The target is a DUF2796 domain-containing protein from Sphaerotilaceae.

Target sequence: MTGAAHAHGDKHEHGVVHLDVAIEGDTLAIQLESPLDSVLGFERQPRTPAERQSVDRMLATLRGGAVLFTPDARGQCRFEDAQLESGLIPTSSTDSVPPKSEHLDVDVAYRFRCTAPAALTTLSHQLFALFPRIQRIDAQVATPKGQSRQVLQRPAAALSLGG

Starting minibinder sequence: EEEEEEEEEEERRLRRLLYRFRGSVVAGRIVDMILERAEDRDGEERYRIYRYLVRFLRFFREEEERR

Backbone model:
């Protein structure tokens, strides 16, 4: 048991979600990376109908970007798109993708279009409310105004975008 | 063998995207934040992070220009 050679092995920490948030032009982009345990409670393929329902509900909740994230109303943003990637989502039907690794995470990219992005100072979220297992959010924000790192502990519901 | 070739292709795609964003300060910040995490990861995780970066940057320009 000598895995201590890595800097800390916290790249896959249960209860922790990573957010990358960026504003450029009229686009607000949010990228979410989470262990499956943090949003689902298990890290394998579902084995029962109940587990399959849990996966479907988790994915449906993650696709709902306008429910999960509420940009500052002064930015006048509209949710446009969410793109999910996880080992629990079948890839394209014709892809003969070999199992290259165990994907124990889910990644979601969200796009909002804003007519007044310079007015954005906060981003509210529902991650703690909708996923009880999430305890901490490690966030990085990049905007024309600068770059910051923020750690949100449950139940903090807002992230600063600067300003 | 084939994994290394895929990683090289993703790196080339990333370089082409970065060139498109060469005048963007925010794109540079995004690249710095994400690639710094990739340097501490093994090859499989690094490949995943490159896909993540490509997807993230594309939200800002590329698909809007096509249609």
């Amino acid at each position: 048991m000598t895995g201590a050679a890595h800097a800390h092995g916290d790249k896959h920490e249960h209860g922790v979600v990573h957010l990358d948030v960026a504003i450029e032009g009229d686009t607000l982009a949010i990228q979410l990376e989470s262990p499956l345990d943090s949003v689902l409670g298990f890290e394998r393929q579902p084995r029962t109908p109940a587990e399959r329902q849990s996966v479907d509900r988790m994915l449906a909740t993650l696709r709902g970007g306008a429910v999960l994230f509420t940009p500052d109303a002064r930015g006048q943003c509209r949710f446009e798109d969410a793109q999910l990637e996880s080992g629990l989502i079948p890839t394209s039907s014709t892809d003969s993708v070999p199992p290259k690794s165990e994907h124990l995470d889910v990644d979601v990219a969200y796009r909002f279009r804003c007519t007044a992005p310079a007015a954005l100072t906060t981003l509210s979220h529902q991650l703690f409310a909708l996923f009880p297992r999430i305890q901490r959010i490690d966030a990085q924000v990049a905007t024309p105004k600068g770059q910051s790192r923020q750690v949100l502990q449950r139940p903090a519901a807002a992230l600063s975008l600067g300003g | 063998e084939e994994e290394e070739e895929e990683e090289e292709e993703e790196e080339r795609r990333l370089r082409r995207l970065l060139y498109r964003f060469r005048g963007s300060v925010v794109a540079g910040r995004i690249v710095d934040m994400i690639l710094e995490r990739a340097e501490d990861r093994d090859g499989e995780e690094r490949y995943r992070i490159y896909r993540y970066l490509v997807r993230f940057l594309r939200f800002f320009r590329e698909e809007e220009e096509r249609r």

Every structure and binding outcome described here is a computational prediction, not a measurement.

Round 1 changes valine 26 to histidine in the binder's second helix and phenylalanine 60 to threonine in its third, which weakens predicted binding relative to the starting design. One substitution replaces a small hydrophobic side chain with a polar ring, and the other replaces a large aromatic side chain with a small polar one. Neither design can be placed reliably on the target, so contacts cannot explain the difference. The starting design remains the reference, the best design so far, on which the next variant is built.

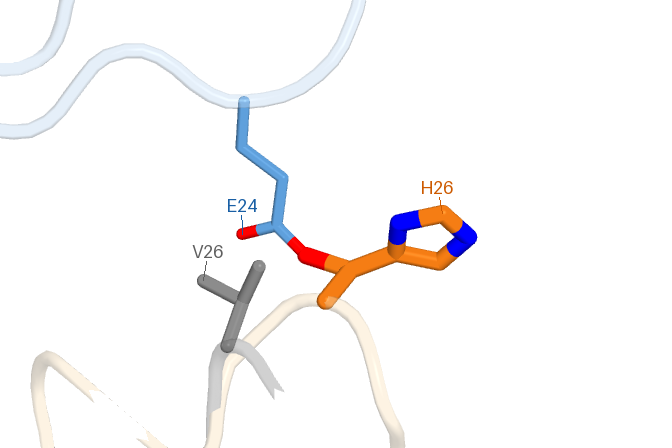
Valine 26 to histidine near target Glu24, with the designs superimposed, the old side chain in gray, the new one in orange and the target in blue. Here and below, any dashes link polar atoms that lie close in one sampled model; the text goes by what most predictions agree on, which may be fewer bonds.

In round 2, glutamate 64 to methionine, in the third helix, is predicted to leave affinity about where it is in the reference. The glutamate has no dependable placement for comparison, and the methionine only grazes target Glu24, probably too little contact for a hydrophobic side chain to contribute. The substitution is not kept.

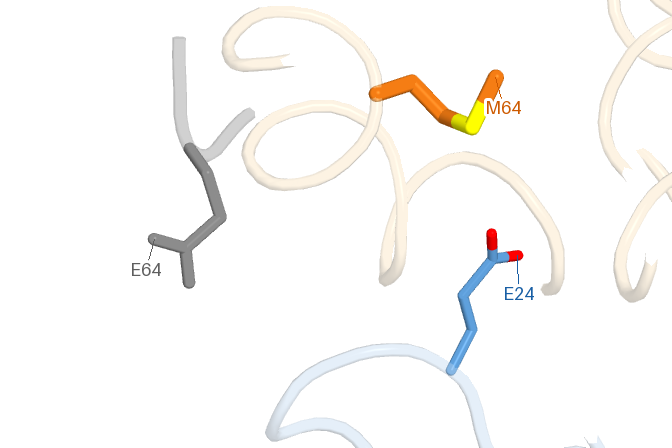
Glutamate 64 to methionine near target Glu24, with the designs superimposed.

Round 3 changes tyrosine 52 to asparagine, also in the third helix, and the variant is a better predicted binder than the reference. The binder now settles into a defined position, with its Asn52 lying against target Asp107 and hydrogen bonding to it. A short amide is a good donor to a carboxylate, and it may also let the helix approach the target's strands more closely than the bulky tyrosine does. This variant becomes the reference.

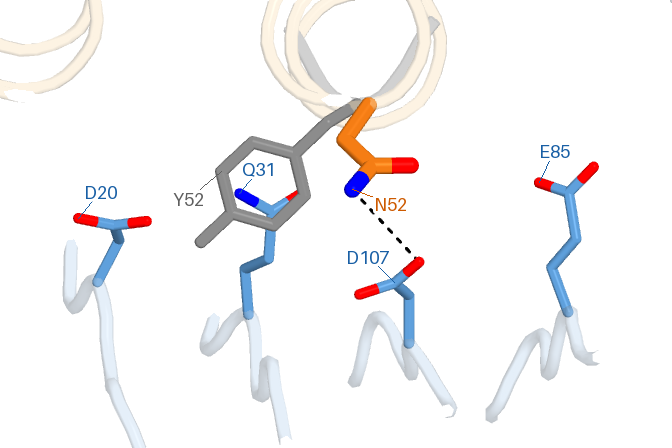
Tyrosine 52 to asparagine, with target Asp20, Gln31, Glu85 and Asp107.

When the binder takes on methionine 33 to tryptophan and leucine 53 to glycine in round 4, its modelled engagement with the target is greatly enhanced. From the second helix, Met33 rests on target Gln140, Val141 and Ala142; Trp33 covers the same residues and extends to target Asp20. Position 53, in the third helix, has no consistent target contact as either leucine or glycine.

The surrounding interface also shifts. Binder Arg29 meets target Ala142, binder Glu36 forms a salt bridge with target Arg149, and binder Arg41 approaches the similarly charged target Lys11. The binder gives up the packing of Ile34 against target Asp20, the salt bridge from Arg48 to target Asp105 and the hydrogen bond from Asn52 to target Asp107. A broad indole spanning neighbouring strands is a plausible source of the gain, but an indirect effect of the glycine cannot be separated from it. Both substitutions are carried forward.

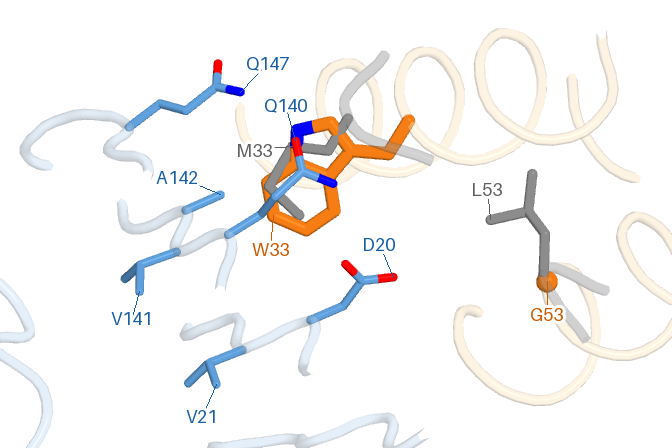
Methionine 33 to tryptophan and leucine 53 to glycine, with target Asp20, Gln140, Val141 and Ala142.

As for round 5, with aspartate 42 to serine in a loop and arginine 55 to isoleucine in the third helix, the binder is predicted to end up binding worse. Position 42 makes no lasting target contact in either form. Binder Arg55 forms a salt bridge with target Glu85, whereas Ile55 lies against target Gln83 and Glu85 with no charge to offer. Binder Asn52 regains its hydrogen bond and packing with target Asp107, but binder Glu36 parts from target Arg149, and binder Phe59 from target Ala29. The lost charge pairing may explain the decline, and neither substitution is kept.

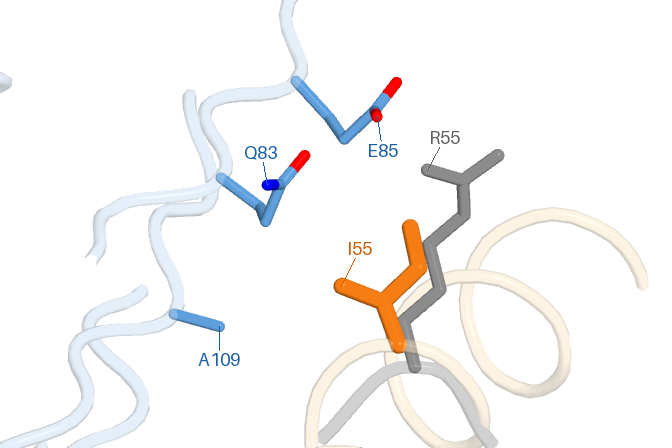
Arginine 55 to isoleucine, with target Gln83, Glu85 and Ala109.

Round 6 tests arginine 55 to isoleucine alone, and the prediction makes it a heavy loss for binding. The reference has the salt bridge to target Glu85, while the variant has no reliable position on the target at all. This suggests that a short, branched hydrocarbon is a poor replacement for a long, charged side chain on this polar patch. The contacts do not explain why the penalty is milder alongside Ser42. The reference retains Arg55.

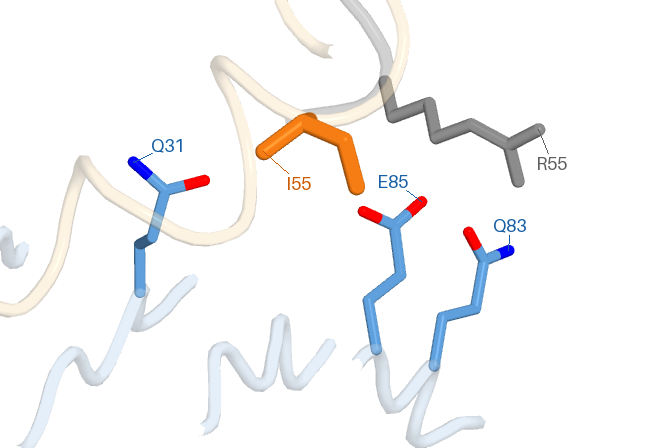
Arginine 55 to isoleucine near target Gln31, Gln83 and Glu85, with the designs superimposed.

Round 7 introduces glutamate 1 to serine and phenylalanine 59 to methionine, a pair that strengthens predicted binding. The binder's first residue has no regular contact with the target before or after. In the third helix, Phe59 lies against target Ala29, Gln83, Ala109, Tyr110 and Arg111, and Met59 keeps all of these except Tyr110. Binder Asn52 now presses against target Asp107 and binder Arg55 against target Ala109, although binder Arg37 loses a salt bridge with target Glu33. The flexible methionine may let the helix seat more closely over the target's small alanines, but its effect is not isolated. Both substitutions enter the reference.

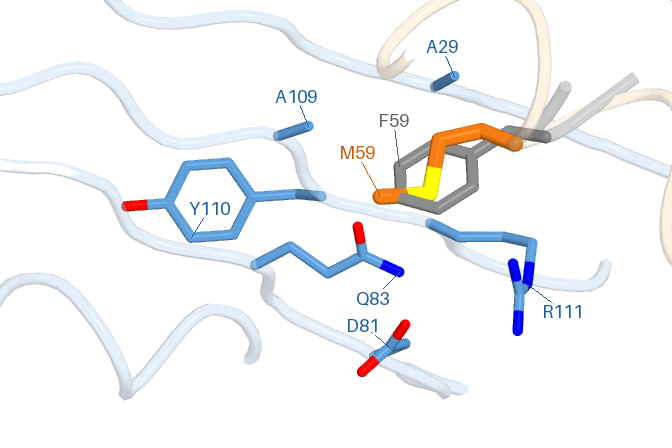
Phenylalanine 59 to methionine, with target Ala29, Gln83, Ala109, Tyr110 and Arg111.

In round 8, phenylalanine 56 to isoleucine is predicted to reduce affinity sharply compared with the reference. Phe56 projects from the third helix across target Asp20, Ala29, Ile30 and Gln31, whereas Ile56 reaches only Ala29. Hydrophobic character alone appears insufficient here, and the site probably needs the length and flat face of an aromatic ring. The reference keeps Phe56.

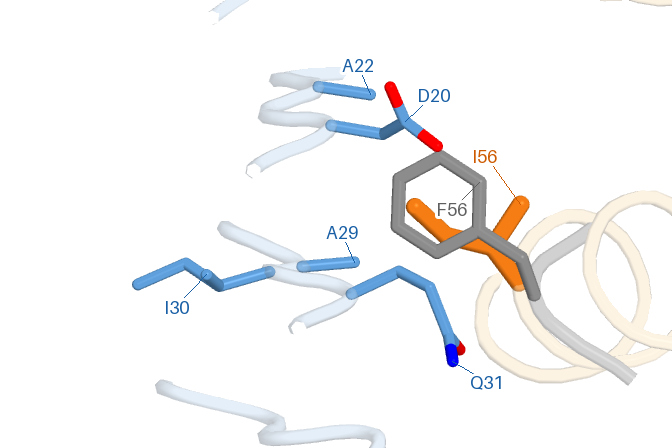
Phenylalanine 56 to isoleucine, with target Asp20, Ala22, Ala29, Ile30 and Gln31.

Round 9 combines glutamate 44 to arginine with arginine 55 to isoleucine, giving a far worse predicted binder than the reference. Beforehand, Glu44, near the start of the third helix, only brushes target Lys100. Binder Arg55 by now hydrogen bonds to the backbone of target Gln83 and lies along target Gln83 and Ala109. The variant cannot be positioned with confidence. Since Ile55 alone has the same effect in round 6, it is the likelier cause, and its side chain could not supply that hydrogen bond. Both substitutions are discarded.

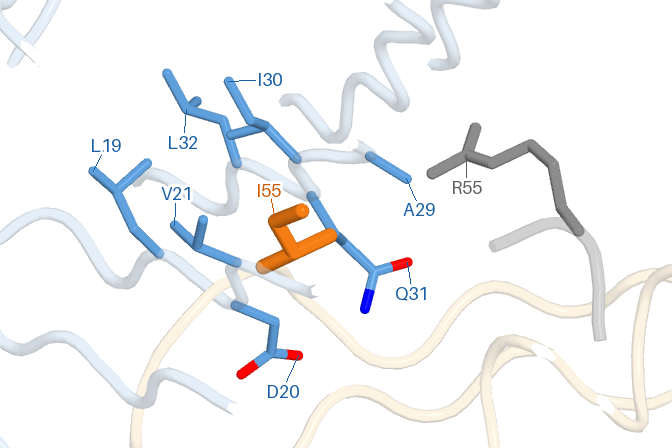
Arginine 55 to isoleucine, with the designs superimposed and target Asp20, Ala29, Ile30 and Gln31 among the residues drawn.

If the binder takes on valine 25 to proline and glutamate 44 to arginine, as in round 10, its engagement with the target is expected to be roughly preserved. Position 25 has no persistent target contact either way, and it sits at the start of the second helix, where proline is generally easier to accommodate. Binder Arg44 rests against target Lys100 but brings two positive charges together, so added contact and repulsion may offset each other. This result further implicates Ile55 in round 9. The reference is unchanged.

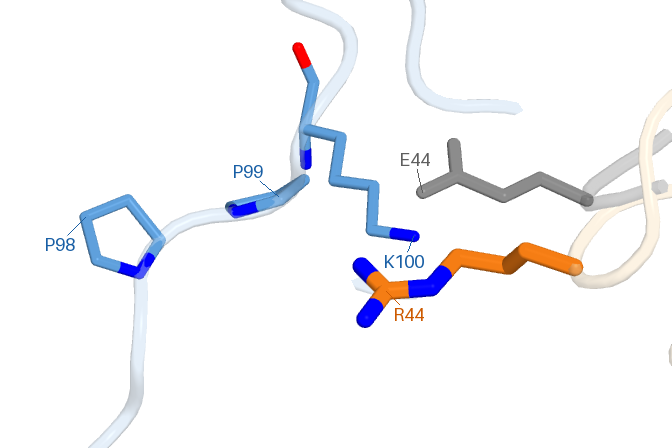
Glutamate 44 to arginine, with target Pro98, Pro99 and Lys100.

As for methionine 59 to serine in round 11, the binder ends up with much weaker computed binding. Met59 fits against target Ala29, Gln83, Ala109 and Arg111, while Ser59 only skims target Thr27, Ala29 and Arg111. Binder Arg55 also loses its hydrogen bond to the backbone of target Gln83, and binder Arg29 leaves target Ala142. Serine is probably too short and polar to cover this patch, and its effect seems to extend to both contacting helices. Met59 stays in the reference.

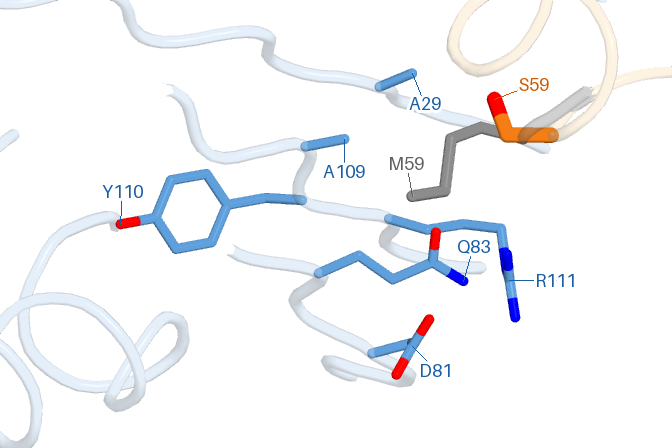
Methionine 59 to serine, with target Ala29, Gln83, Ala109 and Arg111.

Round 12 pairs glutamate 44 to arginine with phenylalanine 56 to isoleucine, and counts as a large predicted loss for binding. In the reference, binder Glu44 has only a glancing contact with target Lys100, while binder Phe56 covers target Asp20 and Ala29 through Gln31. No dependable arrangement emerges for the variant. Ile56 is damaging alone and Arg44 is tolerated in round 10, so removal of the ring is probably the main cause. Neither substitution is retained.

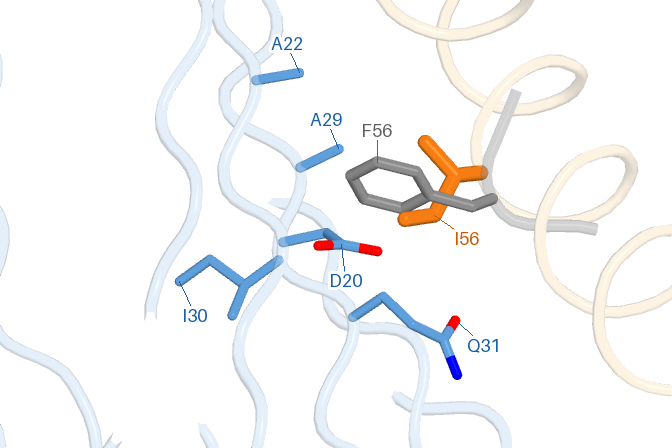
Phenylalanine 56 to isoleucine, shown beside target Asp20, Ala22, Ala29, Ile30 and Gln31.

Round 13 changes glutamate 10 to arginine and arginine 37 to lysine, which leaves predicted binding essentially as it is. Position 10, in the first helix, holds no stable target contact in either design. In the second helix, Arg37 hydrogen bonds to target His18 and forms a salt bridge with target Asp20. Lys37 gives up the hydrogen bond but pairs with both Asp20 and Glu33 of the target. Binder Trp33 gains a hydrogen bond to target Gln140, and binder Arg29 loses contact with target Gly146. Either positive side chain seems to suit this acidic patch, and the reference stands.

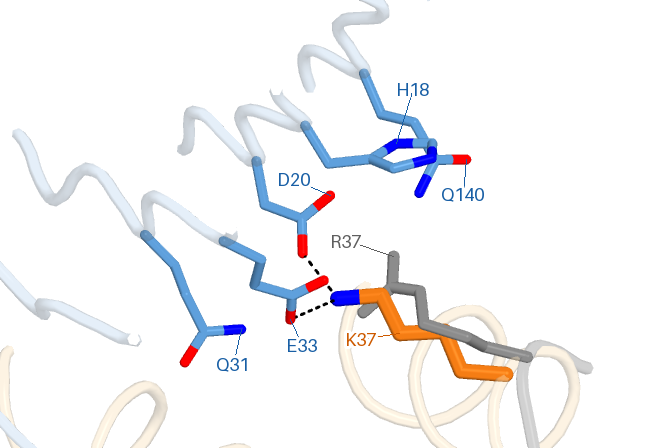
Arginine 37 to lysine, with target His18, Asp20, Glu33 and Gln140.

In round 14, glutamate 6 to alanine is predicted to preserve affinity at about the level of the reference. Neither side chain engages the target consistently from this first-helix position, which probably explains why removing the charge matters little. The substitution is not carried forward.

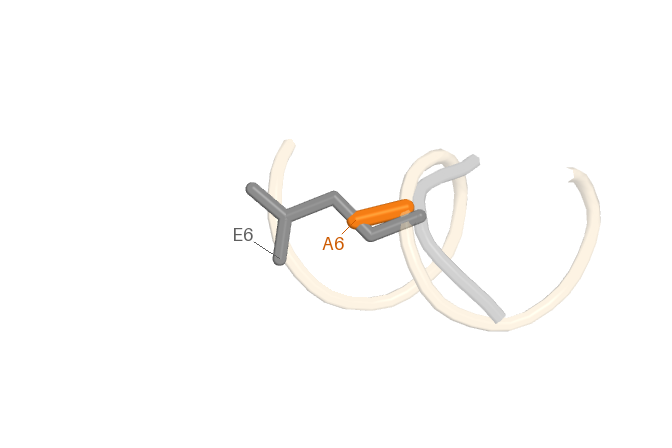
Glutamate 6 to alanine, with no target residue near enough to be drawn.

Round 15 changes phenylalanine 56 to tyrosine, and the variant is modelled as about as good a binder as the reference. Tyr56 preserves the ring's contacts with target Asp20, Ala29, Ile30 and Gln31 and adds hydrogen bonds to the target backbone at Asp20, Ala22 and Ala29. Binder Glu44 also settles against target Lys100. The new hydrogen bonds may only repay the cost of taking a hydroxyl out of water. Together with the isoleucine results, this points to the ring as the important feature. Phe56 remains in the reference.

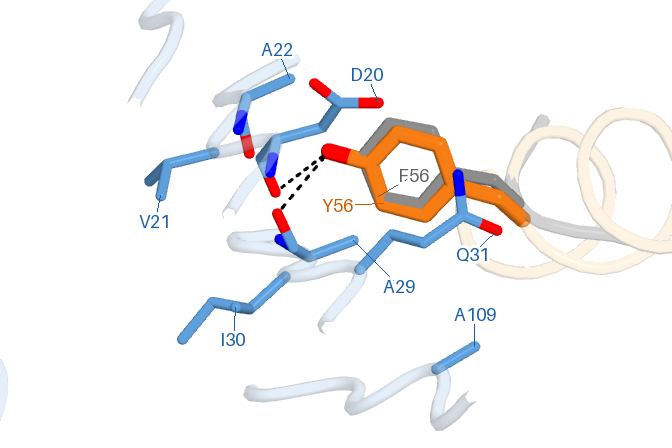
Phenylalanine 56 to tyrosine, with target Asp20, Ala22, Ala29, Ile30 and Gln31.

When the binder takes on glycine 43 to alanine in round 16, its predicted engagement with the target is largely preserved. This residue begins the third helix and has no sustained target contact in either form. Alanine generally favors a helix more than glycine does, but no advantage appears here. Binder Arg37 loses its hydrogen bond to target His18, which, as in round 13, suggests that the bond is dispensable. The reference keeps its glycine.

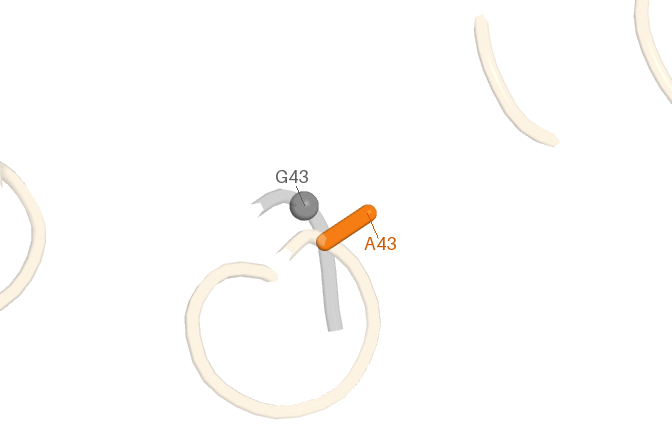
Glycine 43 to alanine, with no target residue within drawing distance.

As for round 17, with glutamate 7 to phenylalanine and arginine 29 to glutamine, the binder is expected to bind about as well as before. In the first helix, Glu7 forms a salt bridge with target Lys100, which Phe7 exchanges for packing against target Val97 and Lys100. In the second helix, Arg29 lies on target Ala142, Gly146 and Gln147; Gln29 drops the contact with Gly146 and adds a hydrogen bond to Gln147. Binder Glu10 gains a hydrogen bond to target Ser96 and contact with Ser96 and Val97 of the same loop, while binder Asn52 loses its packing against target Asp107. The gains and losses appear to balance, and neither substitution is adopted.

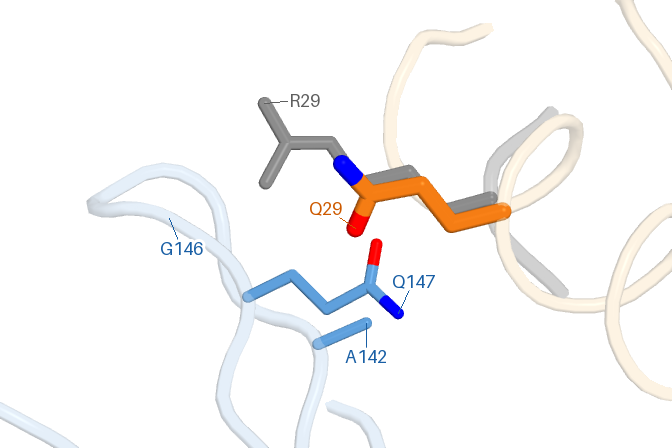
Arginine 29 to glutamine, with target Ala142, Gly146 and Gln147.

The best design overall is the reference established in round 7. It carries glutamate 1 to serine, methionine 33 to tryptophan, tyrosine 52 to asparagine, leucine 53 to glycine and phenylalanine 59 to methionine. It is predicted to bind far better than the starting design, and its interface is modelled with confidence.

Final sequence: SEEEEEEEEEERRLRRLLYRFRGSVVAGRIVDWILERAEDRDGEERYRIYRNGVRFLRMFREEEERR

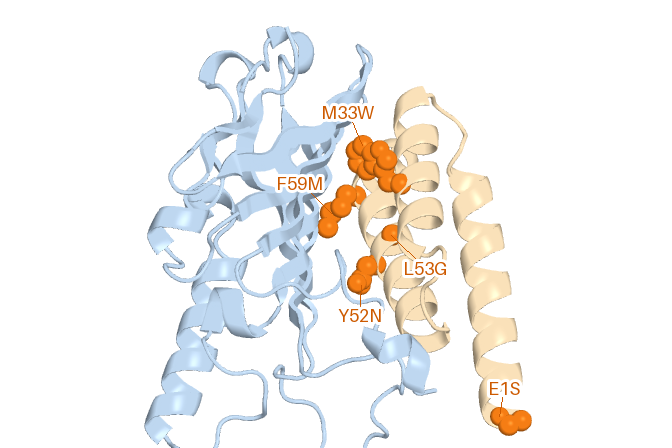
The whole final complex, with the target in pale blue, the binder in pale orange and the side chains that differ from the start as orange spheres.

The predictions favor a binder that lays its second and third helices across the target's strands, covering small, exposed alanines with large side chains. Binder position 56 calls for an aromatic ring over target Asp20 and Ala29 through Gln31, with phenylalanine and tyrosine about equal. Position 59 suits a sizeable hydrophobic residue over target Ala29 and Ala109, and position 33 a broad one over target Gln140 through Ala142. Methionine and tryptophan are the respective choices, although each arrives with a second substitution that may share the credit. Binder Val26, Ile30 and Phe60 extend this surface in the final model, but none is tested alone.

Around that surface, the predictions favor polar and positive side chains facing the target's acidic and polar groups. These include asparagine rather than tyrosine at binder position 52 beside target Asp107, arginine at 55 near target Gln83 and Glu85, and arginine or lysine at 37 opposite target Asp20. Binder Arg41, Arg48 and Arg51 supply further modelled salt bridges whose importance is untested. The substitutions to avoid are isoleucine at 55 or 56 and serine at 59, each of which shortens a contacting side chain and sharply lowers predicted binding. The changes tried in the first helix and at the start of the third bring no predicted gain, even where they add contacts with a target loop.